The target was a VOC family protein from Alphaproteobacteria.

Target sequence: MSRIFGPVRQNGYVVRDIHAAMDHWINVMGVGPWFHLPDIKFDWFHHRGQPSGLRKAVSIAMAGDIQIELIQPLNDEPSLYKEFLDAGFEGLQHIAFHTDTFEETRAKALSAGYVVGQEGCIGGAGGHFCFLDTGQDRYPGTVIELSETSGFKKQVFEKLKAEAASWDGSNPIRKIG

Starting minibinder: SAEEAFEALKRNDRALARRLLRKESDDDDIRRRAQRTGRRVFDILDRPPDDPEAVIEAGLMLIYGL

Structure prediction before any mutation:
């Protein structure tokens, strides 16, 4: 685990076709069930300090103790996801850490030389997140997410883990909303 | 708080959960989203209280503001 951020909790993938990506994870990787959120709107979202109207589709599944997140941008609004796709990549884009001391942990990362690439809030109070860059002159190409996670979000994620542990392959995609 | 609302929903205390969800909104857009999310969450939680899929759906709707 990181002495700053704790254990890694999520591996984040950015893809052009989230349904094709889910099919791969279900049929090739044997990972599921998937909870699919077809159109996410942020309370607010900034890319490199500027407001962005990003909309995205998200699918999540548990691979043991690690959450796999699939992300497809739904519009051309600025984001690190768009930067990744425009550079010709698809695949693993970030790793994520969870914290219940978000502001303190974010401030510690900035003091250590991390730079905020994007940040926002989703789902109201306690839904802050930021994506951090390790700085180009220190180490190449590392994006980490710091996500505020309360006790109730932890309980939901534990239920996702339990659902995956007992999953028999049936009903592999479960639309939310 | 959303945490208190989720615990109230787990106890099937829908009146408390509705009150907590309304209390968290302090502008028109956030209030409208909270009302819509709360209504859909209650429809899901009309299923048996111990259904883990219903709790997951309600929880994810609260987490993502759906």
């Amino acid at each position: 685990m990181s002495r700053i951020f704790g254990p890694v909790r999520q591996n984040g993938y950015v893809v052009r076709d989230i349904h094709a990506a889910m099919d791969h994870w279900i049929n090739v990787m044997g990972v599921g069930p998937w909870f699919h959120l077809p159109d996410i709107k942020f309370d607010w979202f900034h890319h490199r300090g500027q407001p962005s109207g990003l909309r995205k589709a998200v699918s999540i599944a548990m691979a043991g103790d690690i959450q796999i997140e699939l992300i497809q941008p739904l519009n051309d609004e600025p984001s690190l996801y768009k930067e990744f796709l425009d550079a010709g990549f698809e695949g693993l884009q970030h790793i994520a850490f969870h914290t219940d001391t978000f502001e303190e942990t974010r401030a510690k990362a900035l003091s250590a030389g991390y730079v905020v690439g994007q940040e926002g809030c989703i789902g109201g109070a306690g839904g802050h997140f930021c994506f951090l860059d390790t700085g180009q002159d220190r180490y190449p190409g590392t994006v980490i997410e710091l996500s505020e996670t309360s006790g109730f979000k932890k309980q939901v994620f534990e239920k996702l883990k339990a659902e995956a542990a007992s999953w028999d392959g049936s009903n592999p995609i479960r639309k939310i909303g | 708080s959303a945490e208190e609302a989720f615990e109230a929903l787990k106890r099937n205390d829908r009146a408390l959960a509705r009150r907590l969800l309304r209390k968290e909104s302090d502008d028109d857009d956030i209030r409208r989203r909270a009302q819509r999310t709360g209504r859909r969450v209650f429809d899901i939680l009309d299923r048996p209280p111990d259904d883990p899929e219903a709790v997951i759906e309600a929880g994810l709707m609260l987490i993502y503001g759906l």

All structures and outcomes here were computed, and none was tested at the bench.

## Positions 13 and 53

The first variant put glutamine in place of Asp13 in the binder's first helix and tryptophan in place of Glu53 in its third. Asp13 had made no lasting contact, and Glu53 only grazed target Arg174.

Predicted affinity was far higher, and this became the baseline. Trp53 lay against target Pro33, Phe35, Glu163 and Arg174, while Gln13 reached target Phe152. The binder shifted, bringing its Phe6 and Leu9 against target Lys159. The broad tryptophan ring probably covered surface that glutamate could not, though the substitutions were not tested separately.

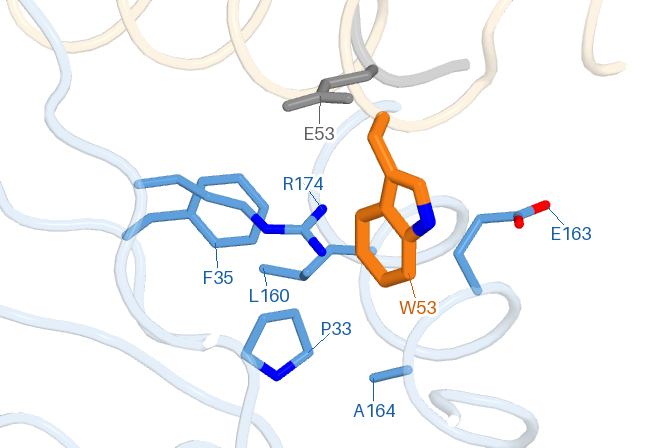
Tryptophan in place of Glu53 near target Pro33, Phe35, Glu163 and Arg174, with the old side chain gray, the new one orange and target residues blue. Here and below, any dashes link polar atoms that lie close in one sampled model; only those that persist from model to model count as bonds in the text.

## Positions 8, 29 and 37

Next came arginine in place of Ala8, which brushed target Gln155, along with glutamate for Asp29 and isoleucine for Thr37, both second-helix residues without lasting target contacts.

This was a better predicted binder, and all three substitutions were kept. The new side chains engaged the target no more than the old ones. Binder Glu57 gained target Phe35 and binder Tyr64 lost target Ile40, but the contacts offered no clear explanation.

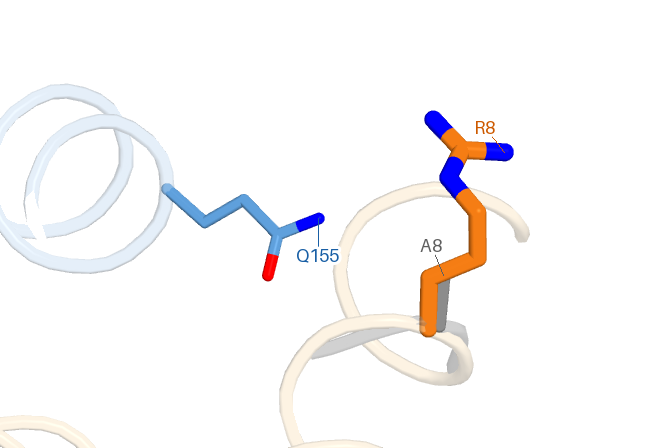
Arginine in place of Ala8, beside target Gln155.

## Positions 8 and 62

Phenylalanine went in place of Arg8, at the fringe of target Gln155, and valine in place of Leu62, which rested on target Phe152.

The variant badly underperformed in silico and was dropped. Phe8 settled against Gln155, and Val62 kept Phe152 while adding a backbone hydrogen bond to target Ala125. However, binder Asn12 lost its hydrogen bond to Gln155, and binder Leu9 left target Lys159. The first helix may have been seated less well.

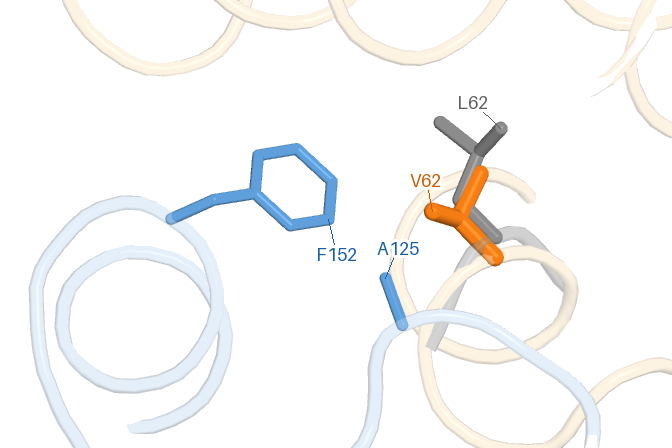
Valine in place of Leu62, with target Ala125 and Phe152.

## Positions 6, 56 and 60

This variant had isoleucine in place of Phe6, tryptophan for Ile56 and tyrosine for Leu60. Phe6 had touched target Lys159. In the third helix, Ile56 had met target Phe35, Lys159, Leu160 and Glu163, and Leu60 target Phe35, Ile60, Val156 and Ile176.

Predicted affinity was much lower, so the baseline stood. No reliable placement of the binder emerged. Large rings probably did not fit where aliphatic side chains were already closely surrounded.

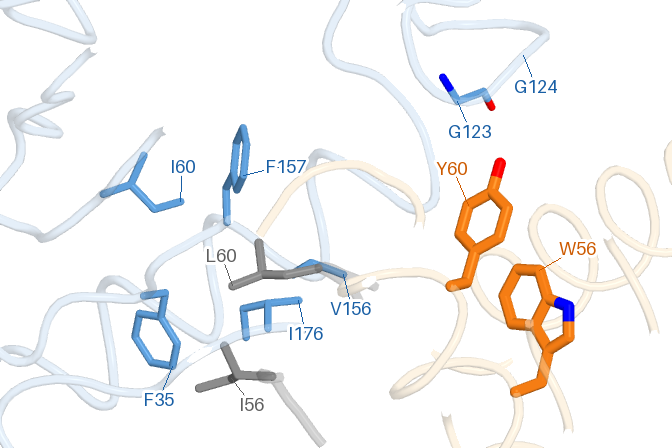
Tyrosine in place of Leu60 and tryptophan in place of Ile56, laid onto the earlier pose near target Phe35, Ile60, Val156 and Ile176.

## Positions 56 and 57

Threonine in place of Ile56, at the center of the interface, was paired with arginine in place of Glu57, which lay against target Phe35 and Ile176.

The pair was predicted to impair binding severely and was discarded. Thr56 hydrogen-bonded to target Glu163 but lost target Lys159, and Arg57 lost Phe35. The new polar bond apparently could not make up for reduced nonpolar contact.

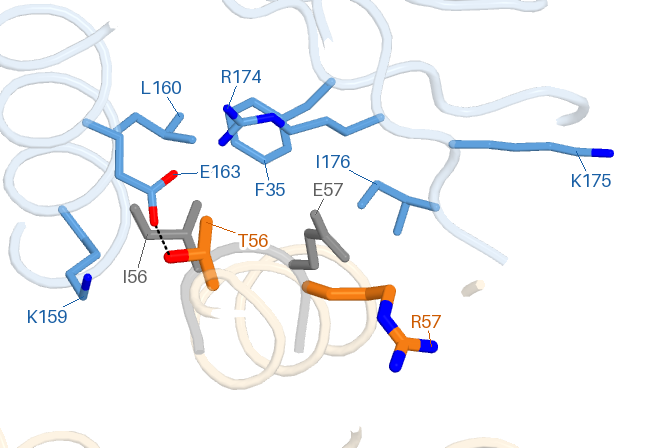
Threonine in place of Ile56 and arginine in place of Glu57, with target Phe35, Lys159, Glu163 and Ile176.

## Positions 9, 56 and 66

Here methionine stood in place of Leu9, leucine in place of Ile56 and lysine in place of Leu66. Leu9 had spanned target Phe152, Gln155 and Lys159, Ile56 sat between target Phe35 and Leu160, and the terminal Leu66 touched target Leu37 and Ile176.

The result, a far poorer predicted binder, was set aside. Leu56 kept isoleucine's partners, but Met9 retained only Lys159. Lys66 traded its hydrophobic contacts for a salt bridge to target Asp39, close to the like charge of target Arg55. Losses at either 9 or 66 could have been responsible.

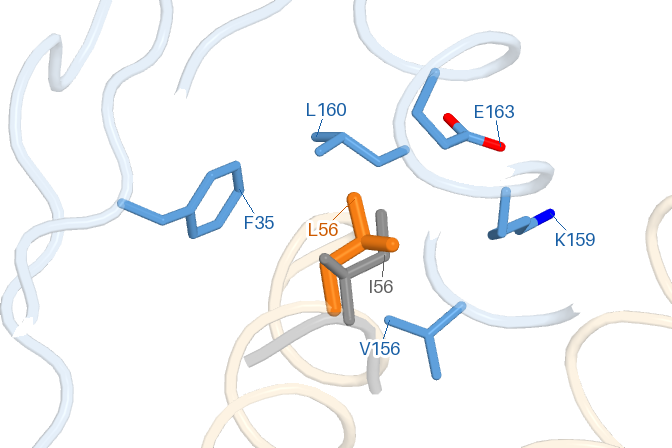
Leucine in place of Ile56, among target Phe35, Val156, Lys159, Leu160 and Glu163.

## Positions 6, 60 and 64

Leucine in place of Phe6 came with alanine for Leu60 and asparagine for Tyr64. The originals had touched target Lys159, the hydrophobic patch around target Phe35, and target Leu37, respectively.

In silico, the variant fell far behind the baseline and was not kept. The binder adopted a different pose, with Leu6 disengaged, Ala60 only skimming target Ile122, and Asn64 hydrogen-bonded to that residue's backbone. Shrinking these side chains likely removed the packing that held the earlier arrangement.

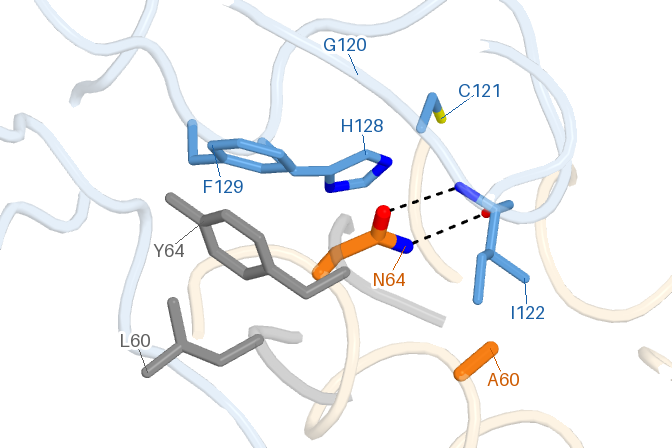
Asparagine in place of Tyr64 and alanine in place of Leu60, with the old binder laid onto the new pose near target Ile122 and His128.

## Positions 53, 57 and 61

Leucine went in place of Trp53, glycine in place of Glu57 and phenylalanine in place of Met61. Trp53 had covered the patch beside target Pro33, Glu57 touched target Phe35 and Ile176, and Met61 shared Ile176.

Predicted affinity dropped sharply, leaving the baseline unchanged. Phe61 kept Ile176, but Leu53 lost target Pro33 and Glu163, and Gly57 made almost no contact. Both smaller residues covered less surface, and glycine may also have weakened the helix.

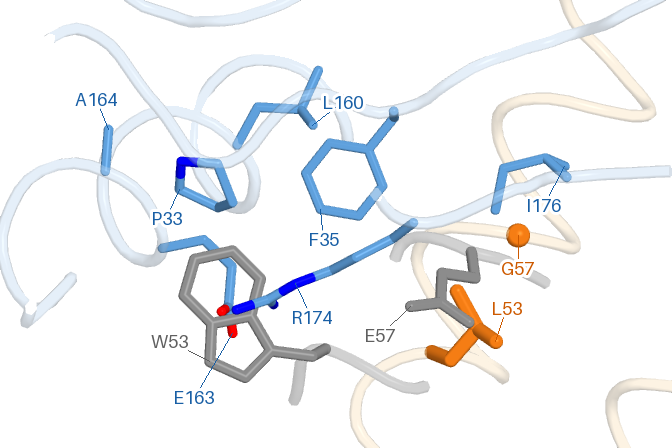
Leucine in place of Trp53 and glycine in place of Glu57, with target Pro33, Phe35, Glu163 and Ile176.

## Positions 53, 62 and 66

This variant carried phenylalanine in place of Trp53, alanine for Leu62 and glutamine for Leu66. The old residues had met the target around Pro33, at Phe152, and at Leu37 and Ile176, respectively.

It was a much poorer predicted binder and went no further. Phe53 kept tryptophan's partners and added target Trp167, Ala62 still touched Phe152, and Gln66 moved to the backbone of target Lys41. The contacts did not single out a cause, although shortening Leu62 had now twice accompanied a large decline.

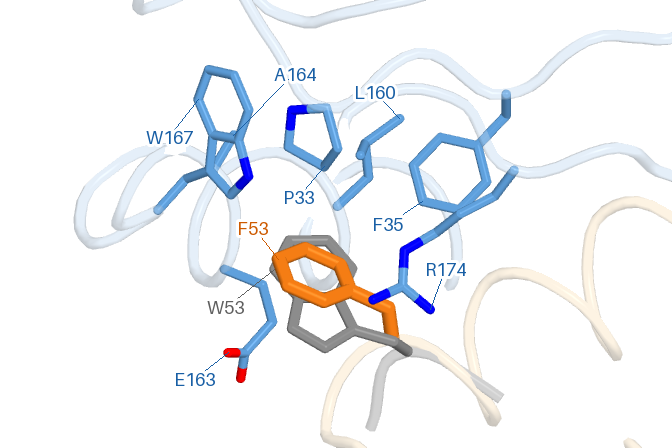
Phenylalanine in place of Trp53, near target Pro33, Phe35, Trp167 and Arg174.

## Positions 59, 60 and 64

Within the third helix, lysine went in place of Gly59, phenylalanine in place of Leu60 and tryptophan in place of Tyr64. Gly59 had lain just within reach of target Phe152 and Val156, Leu60 against target Phe35 and its neighbors, and Tyr64 against target Leu37.

These substitutions were predicted to impair binding greatly, and none was retained. The binder could not be positioned with any certainty. Every side chain had grown, so crowding was a plausible cause.

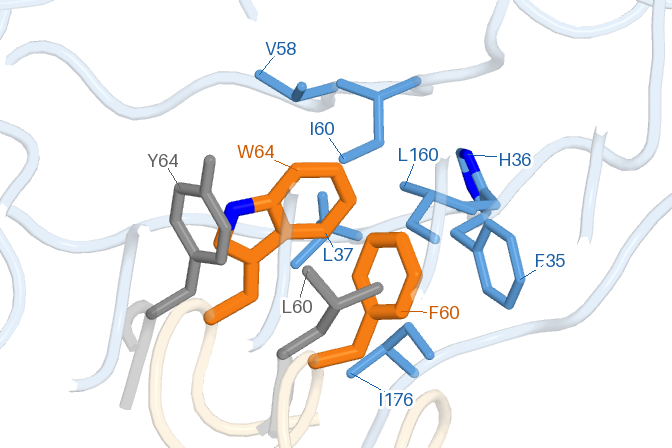
Phenylalanine in place of Leu60 and tryptophan in place of Tyr64, laid onto the earlier pose near target Phe35, Leu37 and Ile176.

## Positions 13, 48 and 66

Alanine in place of Gln13 was combined with tyrosine for Pro48 and glutamine for Leu66. Gln13 had touched target Phe152, Pro48 sat in a loop without lasting target contact, and Leu66 met target Leu37 and Ile176.

The variant outperformed the baseline in silico and replaced it. Ala13 kept Phe152, and Tyr48 stayed out of the interface. Gln66 lay against target Leu37 and Ile40, and binder Tyr64 regained Ile40. Better coverage of that loop may have helped, but Gln66 had also appeared in a much poorer variant, so credit remained uncertain.

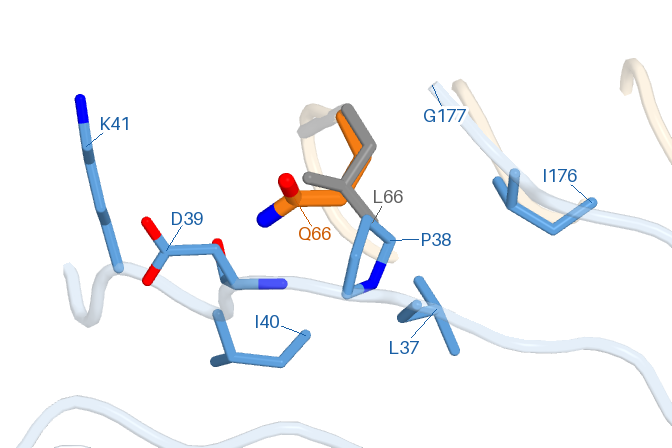
Glutamine in place of Leu66, with target Leu37, Ile40, Lys41 and Ile176.

## Positions 16, 57 and 60

Glutamate went in place of Leu16, which touched target Phe152, and lysine in place of both Glu57 and Leu60, which shared target Phe35 and Ile176.

Predicted affinity was lower, and the baseline held. Glu16 stayed on Phe152, while Lys57 made only glancing contacts. Lys60 lost Phe35 but kept target Val156 and Ile176 and hydrogen-bonded to target Gln67. Charges probably suited these nonpolar surfaces poorly, though lysine's hydrocarbon stem may have partly mimicked leucine.

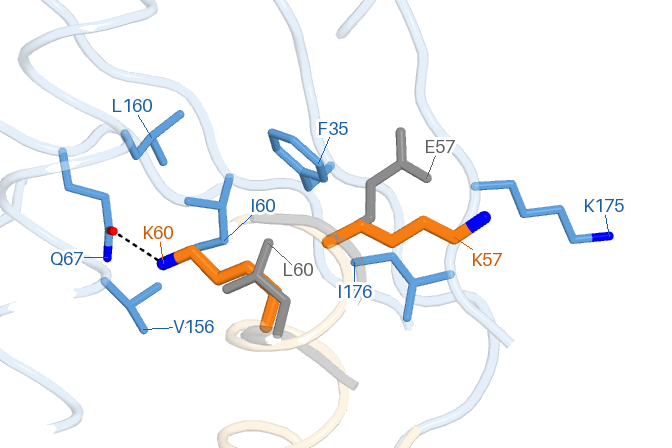
Lysine in place of both Leu60 and Glu57, with target Phe35, Gln67, Val156 and Ile176.

## Positions 8, 13 and 53

Three starting residues returned: alanine in place of Arg8, aspartate for Ala13 and glutamate for Trp53. The outgoing residues had brushed target Gln155, touched target Phe152 and covered the Pro33 patch, respectively.

This far poorer predicted binder was rejected. Ala8 and Asp13 had no lasting contacts, Glu53 merely skimmed target Asn171 and Arg174, and binder Glu3 and Phe6 returned to Phe152. The reversal supported the idea that positions 13 and 53 together helped set the pose.

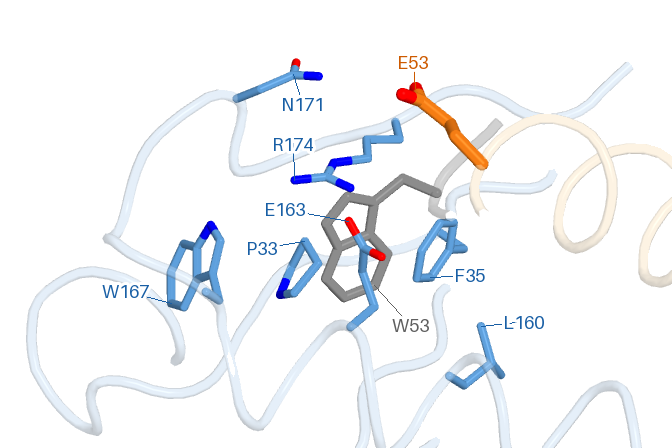
Glutamate in place of Trp53, near target Pro33, Phe35, Asn171 and Arg174.

## Positions 6 and 8

Tyrosine stood in place of Phe6, which leaned on target Lys159, and leucine in place of Arg8, at the edge of target Gln155.

Predicted affinity was essentially unchanged, so the baseline stayed. Both contacts persisted, suggesting that tyrosine's ring did the same job and that position 8 did not require a charge.

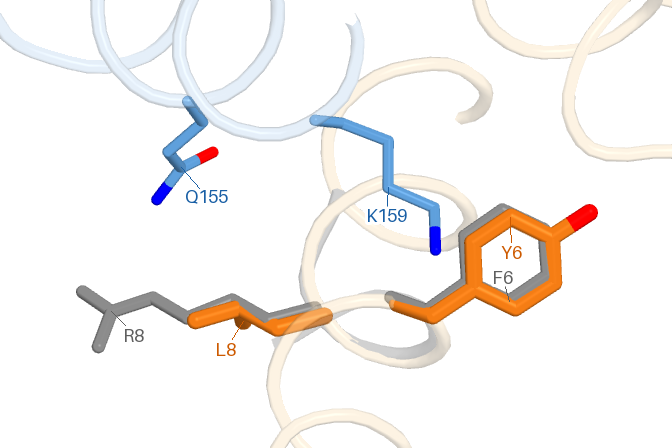
Tyrosine in place of Phe6 and leucine in place of Arg8, with target Gln155 and Lys159.

## Positions 12, 53 and 63

Histidine in place of Asn12 accompanied phenylalanine for Trp53 and valine for Ile63. Asn12 had touched target Phe152 and hydrogen-bonded to target Gln155, Trp53 covered the Pro33 patch, and Ile63 met target Phe152, Lys153 and Val156.

The variant performed about as well as the baseline in silico and was not adopted. Each new residue preserved its predecessor's contacts, and Phe53 added target Trp167. With Phe53 tolerated here and Gln66 already in the baseline, Ala62 became the likeliest cause of the earlier decline involving all three.

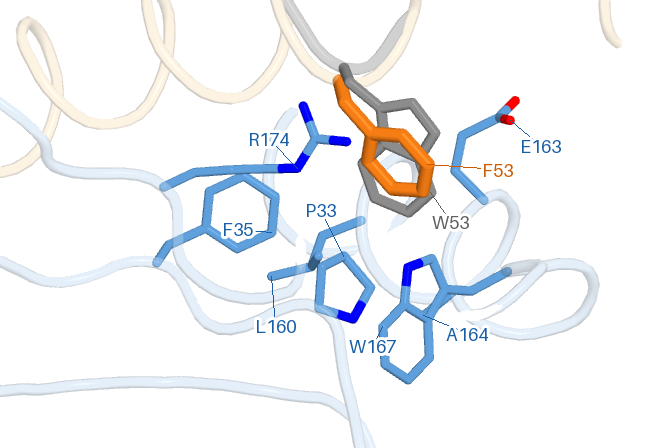
Phenylalanine in place of Trp53, among target Pro33, Phe35, Glu163, Trp167 and Arg174.

## What the predictions favored

The best design, a far better predicted binder than the start, carried Arg8, Ala13, Glu29, Ile37, Tyr48, Trp53 and Gln66.

Final sequence: SAEEAFERLKRNARALARRLLRKESDDDEIRRRAQRIGRRVFDILDRYPDDPWAVIEAGLMLIYGQ

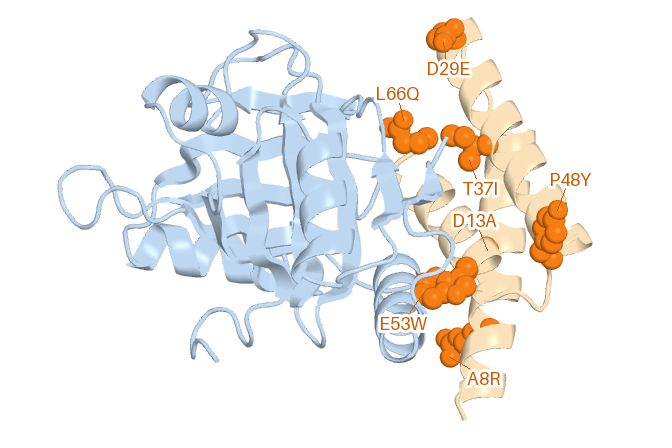
The whole final complex, with the target pale blue, the binder pale orange and side chains that differ from the start as orange spheres.

The predictions favored a binder whose third helix covered the target's hydrophobic surface around Phe35, Val156, Leu160 and Ile176. That meant an aromatic ring at binder position 53, medium-sized aliphatic residues such as Ile56 and Leu60, and Glu57 alongside. Leu62 and isoleucine or valine at 63 suited target Phe152, while Tyr64 and Gln66 covered target Leu37 and Ile40.

In the binder's first helix, they favored an aromatic residue at 6 and leucine at 9 against target Lys159, a hydrogen-bonding residue at 12 for target Gln155, and uncharged residues at 13 and 16 beside target Phe152.

Because substitutions always came in groups, the warnings applied to combinations. The predictions argued against bulky rings at 56 and 60, alanine or lysine at 60, a shortened residue at 62, loss of the ring at 53, and trading nonpolar contact for new hydrogen bonds or salt bridges.